# A nanobody against a Pedobacter helix-turn-helix protein

The starting design was a 118-residue nanobody modeled on a helix-turn-helix type 11 domain-containing protein from Pedobacter. All structures and binding effects described here were computed, and none has been tested by experiment.

Target sequence: MNAMKVDLNRVITIDALIRQKATGSPDCLAEHLNISRRALFDTLNFMRVQLDAPIVYSKIRRTYTYQEHGSFSFKYRKV

Starting nanobody: EVQLVESGGGLVQAGGSLRLSCAASGSISRIASRRWYRQAPGKQRELVASITASGRIDYVDSVKGRFTISRDNAENTLYLQMNSLKPEDTAVYYCWDLTGGPYATAYWGQGTQVTVSS

Computed backbone of the complex, before any changes:
């Protein structure tokens, strides 16, 4: 059985939109990305569970936000 | 709705140990991430340790090697084992849970005081 996959470009795009507080509701975000609701929820779950991103939905602001500042790093690093 | 109750705080001498517990109750489905935060007087609240549903664990550098986060999923309880305590660890410690799903919500406990004397 194949392991769970995630589209890295999708993660990067979602991160940028969350930082800008510009995602809209879950349905708006899925439509913007041209993906199904399930694909969006799987991507958000990956970000929360595998990347430990504190993604919260604000009903008042009608957007996803981060609970606190942080960053992702997807670059290979020399050690 | 999720309720979080911390326990295990108290007064301890430097070099000592404490174990904090956070019991979660209520509608406890789809917890994506659980964390400990702390807030010292006059300072901003800071992340101490985190554990995700997949078991990913991270710590702030100042507690690495001294603190251990763990959980008991059967009892919906989060733990923080704090060893080699220092006066700078003095703070109110808060439990934090993040639900999963499209309308993910974060829940906070009321906090438990940890005081480390020299």
């Amino acid at each position: 059985m194949n392991a769970m996959k995630v589209d890295l470009n999708r993660v990067i795009t979602i991160d940028a939109l969350i930082r800008q507080k510009a995602t809209g509701s879950p349905d708006c975000l899925a439509e913007h990305l041209n993906i199904s609701r399930r694909a969006l929820f799987d991507t958000l779950n990956f970000m929360r569970v595998q990347l430990d991103a504190p993604i919260v939905y604000s009903k008042i602001r009608r957007t996803y936000t981060y609970q606190e500042h942080g960053s992702f790093s997807f670059k290979y690093r020399k050690v | 709705e999720v309720q979080l109750v911390e326990s295990g705080g108290g007064l301890v001498q430097a070099g000592g140990s404490l174990r904090l517990s956070c019991a979660a109750s209520g509608s406890i489905s789809r917890i994506a991430s659980r964390r400990w935060y702390r807030q010292a007087p006059g300072k901003q609240r800071e992340l101490v340790a985190s554990i995700t549903a997949s078991g990913r664990i991270d710590y702030v550098d100042s507690v690495k090697g001294r603190f251990t986060i763990s959980r008991d999923n059967a009892e919906n309880t989060l733990y923080l084992q704090m060893n080699s305590l220092k006066p700078e660890d003095t703070a109110v410690y808060y439990c934090w849970d993040l639900t999963g799903g499209p309308y993910a919500t974060a829940y906070w406990g009321q906090g438990t005081q940890v005081t480390v004397s020299s």

Residues are numbered sequentially along each chain, without an antibody numbering scheme. The nanobody's CDR2 lay against the end of a target helix at Val49 and the following loop at Asp52. From CDR1, Arg35 formed salt bridges with the target's Asp52 and Glu68, and framework Tyr37 also hydrogen-bonded to Glu68. CDR3 ran past the target's Pro54 and Arg48 toward Pro26, Phe41 and the strand bearing Tyr57.

Each step made one mutation in the parent, the best design up to that point, and was compared with it.

## Step 1: A53S

A53S, in CDR2, left predicted affinity about the same. Alanine had rested against the target's Val49, whereas the more polar serine only grazed it, so this small hydrophobic contact seemed to matter little. The parent was kept.

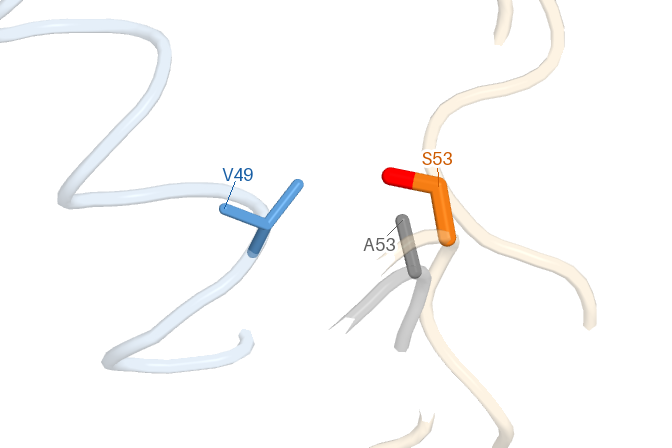
A53S beside the target's Val49, with the old side chain in gray, the new one in orange and target residues in blue. These views use one predicted model apiece and draw its polar contacts as dashes; only those that persist from model to model count as bonds in the text.

## Step 2: S54G

The neighboring S54G was computed to be neutral. Glycine gave up serine's hydrogen bond to the backbone of the target's Val49, and the binder's Ala53 lost its packing there too. Both contacts appeared dispensable, and the mutation was not adopted.

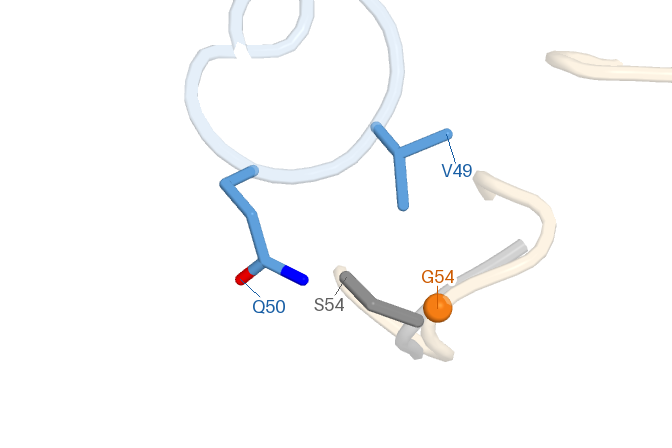
S54G with the target's Val49 and Gln50.

## Step 3: T52W

With T52W, also in CDR2, the nanobody was predicted to bind far more weakly. Threonine had hydrogen-bonded to the backbone of the target's Val49 while fitting against Val49 and Asp52. The variant could not be placed reliably, plausibly because an indole ring was too large for that space. Thr52 stayed.

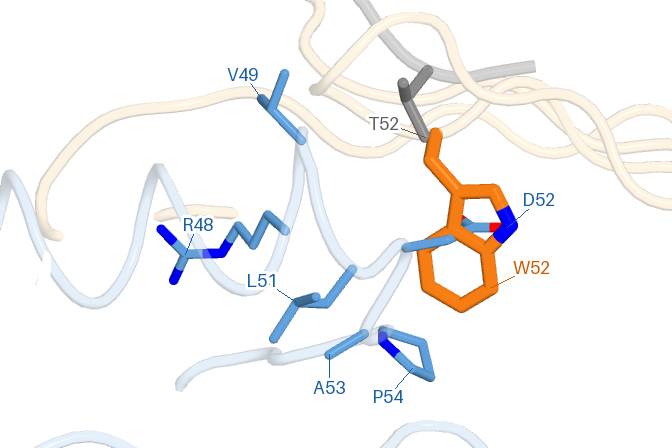
T52W laid onto the parent's pose, with the target's Arg48, Val49, Leu51, Asp52, Ala53 and Pro54.

## Step 4: T52R

T52R gave a poorer predicted binder and was discarded. Arginine could in principle have paired with the target's Asp52, but no dependable pose emerged. Complementary charge apparently could not replace threonine's compact shape and hydroxyl.

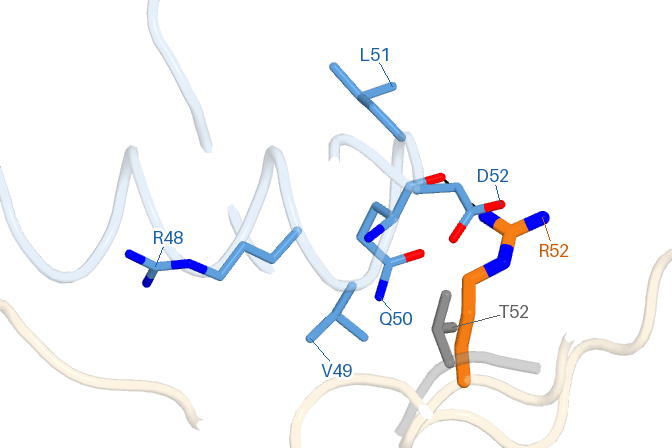
T52R with the target's Arg48 through Asp52.

## Step 5: G100E

Predicted affinity increased with G100E, in CDR3. Glycine had only skimmed the target's Arg48, and glutamate made similarly light contact with Asn45, Arg48 and Val49. Elsewhere, the binder's framework Trp108 came to rest on the target's Gln67. A negative charge near Arg48 may have helped, but no salt bridge appeared, and the contacts did not clearly explain the gain. This variant became the parent.

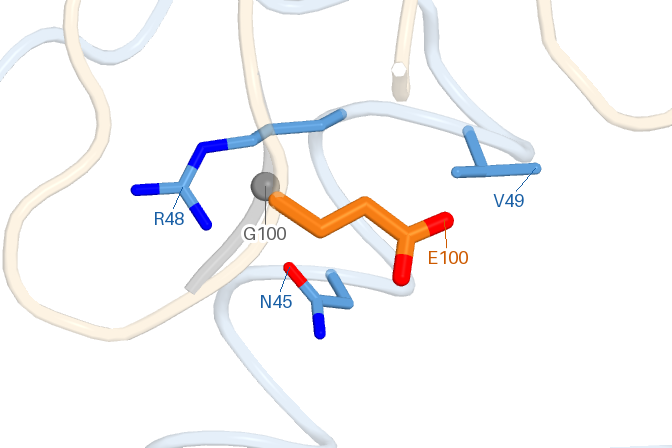
G100E near the target's Asn45, Arg48 and Val49.

## Step 6: G101W

G101W, one position along, was computed to be strongly unfavorable. Glycine's backbone had hydrogen-bonded to the target's Arg48, whereas the variant had no credible pose. A large ring probably could not fit where the loop ran so close to the target helix. The mutation was dropped.

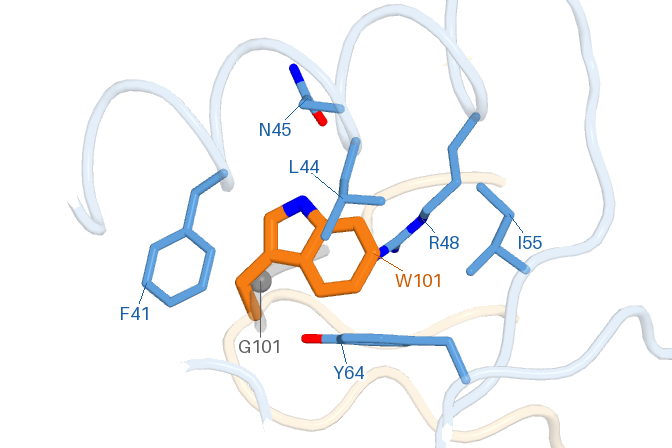
G101W among the target's Phe41, Leu44, Asn45, Arg48, Ile55 and Tyr64.

## Step 7: P102L

The CDR3 mutation P102L made a far better predicted binder. Proline had lain against the target's Pro26 and Phe41, with a backbone hydrogen bond to Tyr64. Leucine preserved these contacts and also reached Arg37 and Leu40, suggesting that it filled a largely hydrophobic pocket more completely. Although the binder's Arg56 lost a hydrogen bond to the backbone of the target's Gln50, Leu102 was carried forward.

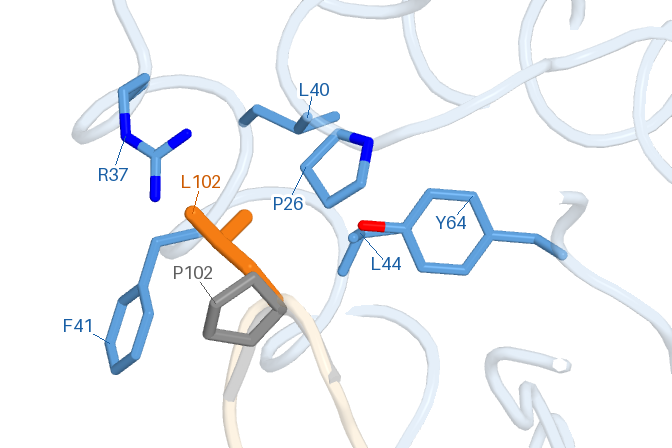
P102L among the target's Pro26, Arg37, Leu40, Phe41, Leu44 and Tyr64.

## Step 8: L102V

Predicted affinity decreased sharply with L102V. Valine still touched the target's Pro26, Leu40 and Phe41 and kept the backbone bond to Tyr64, but it no longer packed against Arg37. Since both valine and proline fell short of that residue, leucine's reach probably mattered beyond hydrophobicity alone. Leucine remained.

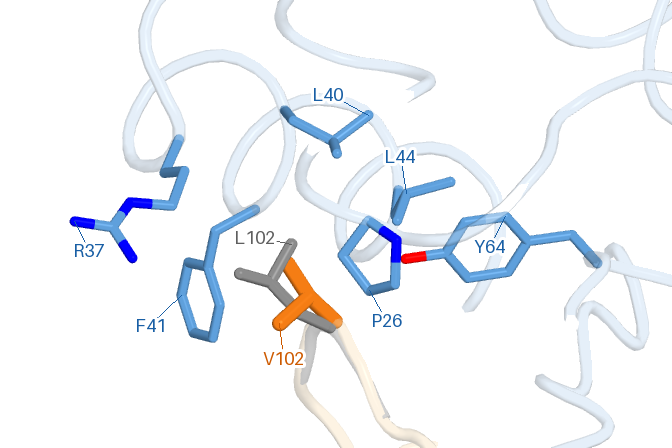
L102V with the target's Pro26, Arg37, Leu40, Phe41, Leu44 and Tyr64.

## Step 9: A104S

A104S, further along CDR3, was expected to bind about as well as the parent. Alanine and serine made the same main-chain hydrogen bond with the target's Tyr57, and the added hydroxyl found no target partner. The parent was unchanged.

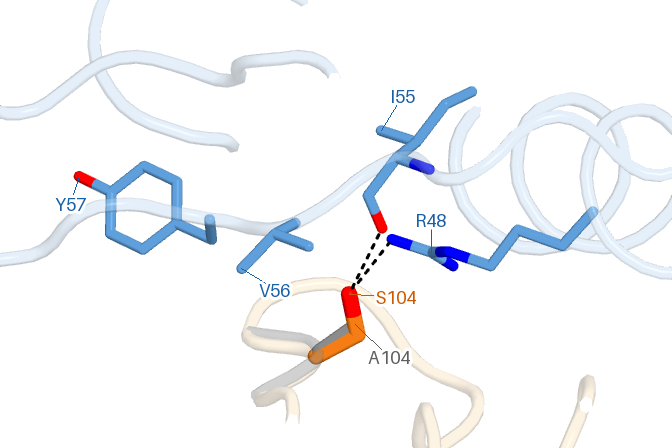
A104S beside the target's Arg48, Ile55, Val56 and Tyr57.

## Step 10: G101D

G101D made no appreciable difference to predicted affinity. In the current parent, glycine's backbone hydrogen-bonded to the target's Asn45 and Arg48. Aspartate kept the Arg48 bond, while the backbone of the binder's Glu100 took over the bond to Asn45. The position thus seemed to tolerate a modest side chain, though not tryptophan's bulk. Glycine was retained.

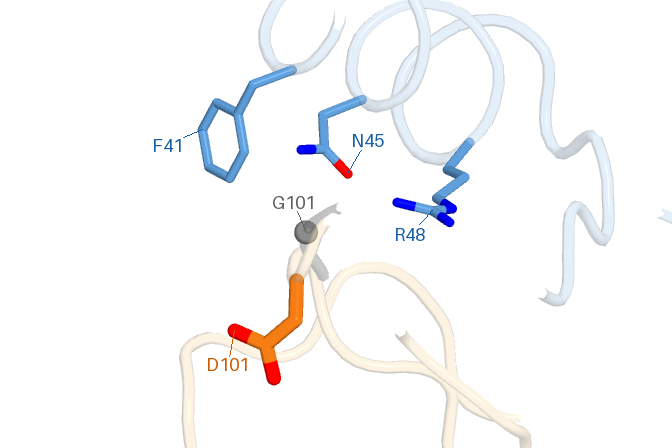
G101D with the target's Phe41, Asn45 and Arg48.

## Step 11: S50R

S50R, in CDR2, was expected to be a weaker binder. Serine's hydrogen bond to the target's Asp52 gave way to a salt bridge and packing, but neighboring residues suffered. The binder's Thr52 lost its bond to the Val49 backbone and its packing on Asp52, and its Arg35 came away from the target's Pro54. The new ion pair apparently cost more than it supplied, and Ser50 stayed.

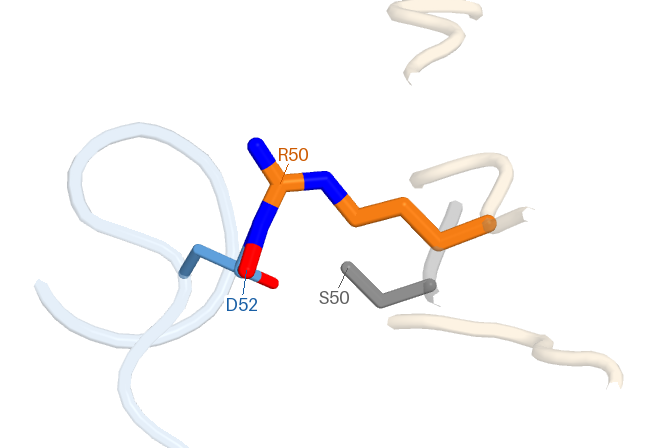
S50R beside the target's Asp52.

## Step 12: A104N

The A104N variant was predicted to bind more tightly. Where alanine had offered only a main-chain bond to the target's Tyr57, asparagine hydrogen-bonded to the backbone of Ile55 and Tyr57, and both bonded to and packed against Arg48. Its amide, which can donate and accept hydrogen bonds, probably reached partners that the shorter serine could not. The binder's Leu98 lost its packing on the target's Ile55, but the variant became the new parent.

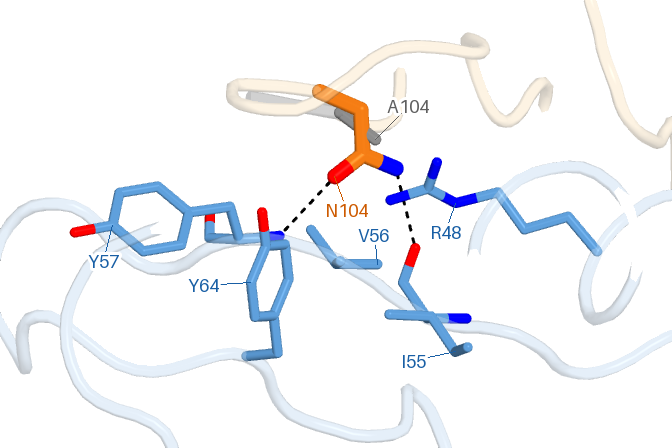
A104N with the target's Arg48, Ile55, Val56, Tyr57 and Tyr64.

## Step 13: A106V

A106V, in CDR3, was computed to be unfavorable. Valine pressed against the target's Val56, which alanine had only brushed. However, the binder's Trp96 lost a hydrogen bond to the target's Gln67, Trp108 lost its packing on that residue, and Arg35 lost its packing on the target's Pro54. The extra bulk may have wedged these surfaces apart, and alanine was kept.

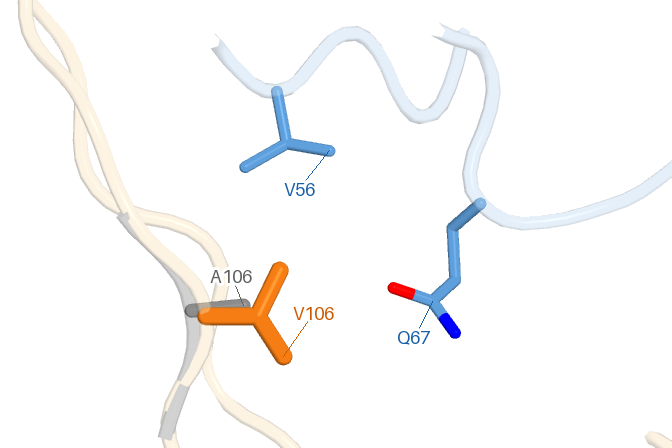
A106V with the target's Val56 and Gln67.

## Step 14: Y103N

Y103N, also in CDR3, produced a much poorer predicted binder. The tyrosine ring had lain against the target's Pro26 and Tyr57, and with asparagine no trustworthy pose was found. A small amide presumably could not replace that broad aromatic surface. Tyr103 remained.

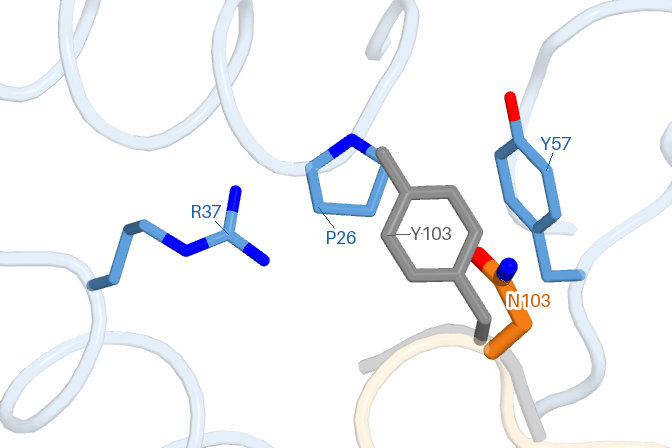
Y103N with the target's Pro26, Arg37 and Tyr57.

## Step 15: R56K

Predicted affinity was essentially unchanged by R56K, in CDR2. Arginine had lightly touched the target's Val49, Gln50 and Asp52, and lysine just grazed the latter two. Exchanging positive side chains at this loose edge seemed immaterial, and the parent stood.

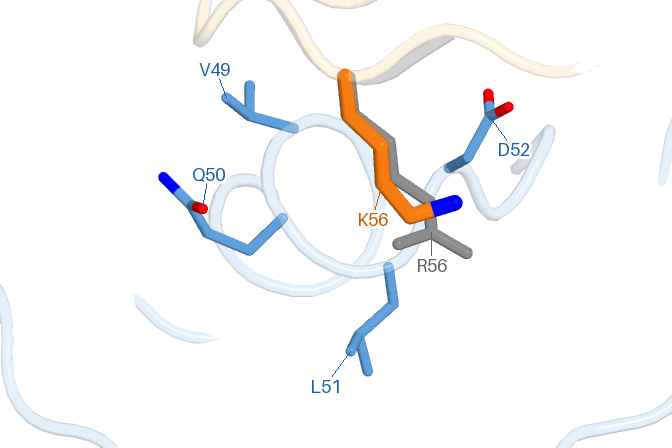
R56K near the target's Val49, Gln50, Leu51 and Asp52.

## Step 16: D58E

The nearby D58E was computed to be neither favorable nor unfavorable. Both acids made only glancing contact with the target's Asp52, so any repulsion between like charges probably persisted. The mutation was not kept.

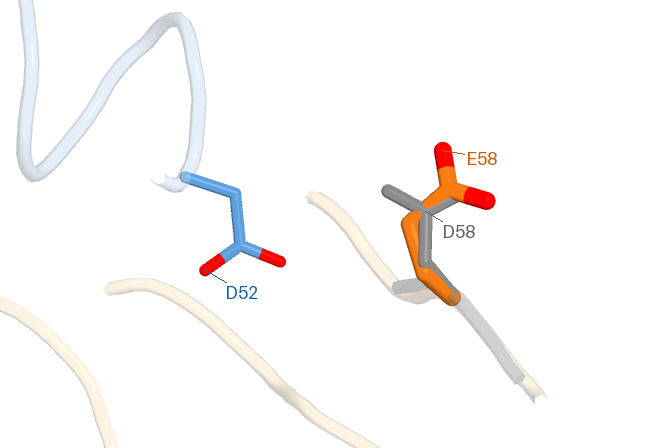
D58E near the target's Asp52.

## Step 17: T52H

T52H was expected to be a much weaker binder. Histidine still lay against the target's Asp52 but lacked threonine's packing and hydrogen bond at Val49. The binder's Arg35 lost its salt bridge and hydrogen bond to the target's Asp52, and Ala32 left the target's Arg48.

New contacts did not compensate: a salt bridge from the binder's Arg56 to the target's Asp52, packing of Leu98 on the target's Val56, and a main-chain bond from Asn104 to the target's Tyr57. Like tryptophan and arginine, histidine was probably too large here, and Thr52 was retained.

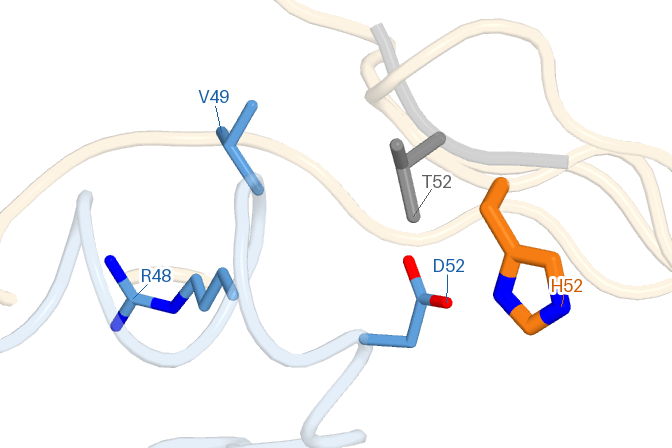
T52H with the target's Arg48, Val49 and Asp52.

## The final design

The best design was the one from step 12, carrying G100E, P102L and A104N, all in CDR3. Its interface was modeled with confidence, and it was predicted to bind far more tightly than the starting nanobody.

Final nanobody: EVQLVESGGGLVQAGGSLRLSCAASGSISRIASRRWYRQAPGKQRELVASITASGRIDYVDSVKGRFTISRDNAENTLYLQMNSLKPEDTAVYYCWDLTEGLYNTAYWGQGTQVTVSS

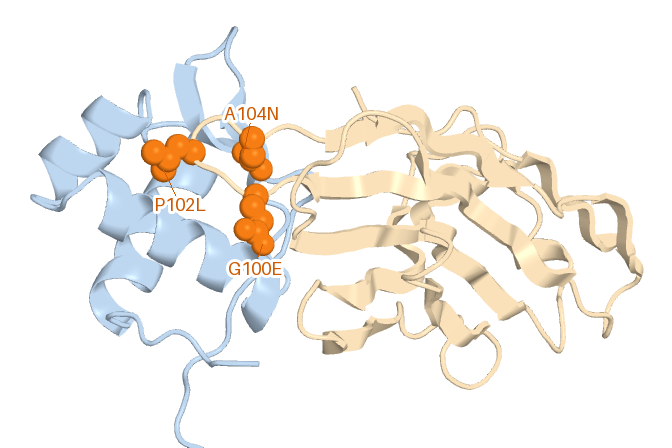
The whole final complex, with the target in pale blue, the binder in pale orange and side chains that differ from the start as orange spheres.

## What this target wants from a binder

In CDR3, the predictions favored leucine at 102, long enough to span the target's Pro26, Arg37, Leu40 and Phe41, and tyrosine's ring at 103 against Pro26 and Tyr57. At 104 they favored an amide linking the target's Arg48 with the backbone of its strand. Glutamate was preferred to glycine at 100, for uncertain reasons.

Around the target's Val49 and Asp52, they favored small hydroxyl-bearing residues, the binder's Ser50 and Thr52. The binder's Arg35, Tyr37, Trp96 and Leu98 also supported the modeled interface but were never varied. Its positions 53, 54, 56 and 58 tolerated the modest changes tried, without gain.

The predictions argued against enlarging the binder's residues 50, 52 and 106, placing a bulky ring at 101, or shrinking 102 and 103. An added salt bridge or hydrophobic contact was a poor trade when it disturbed the established contacts with the target's Asp52, Pro54 or Gln67.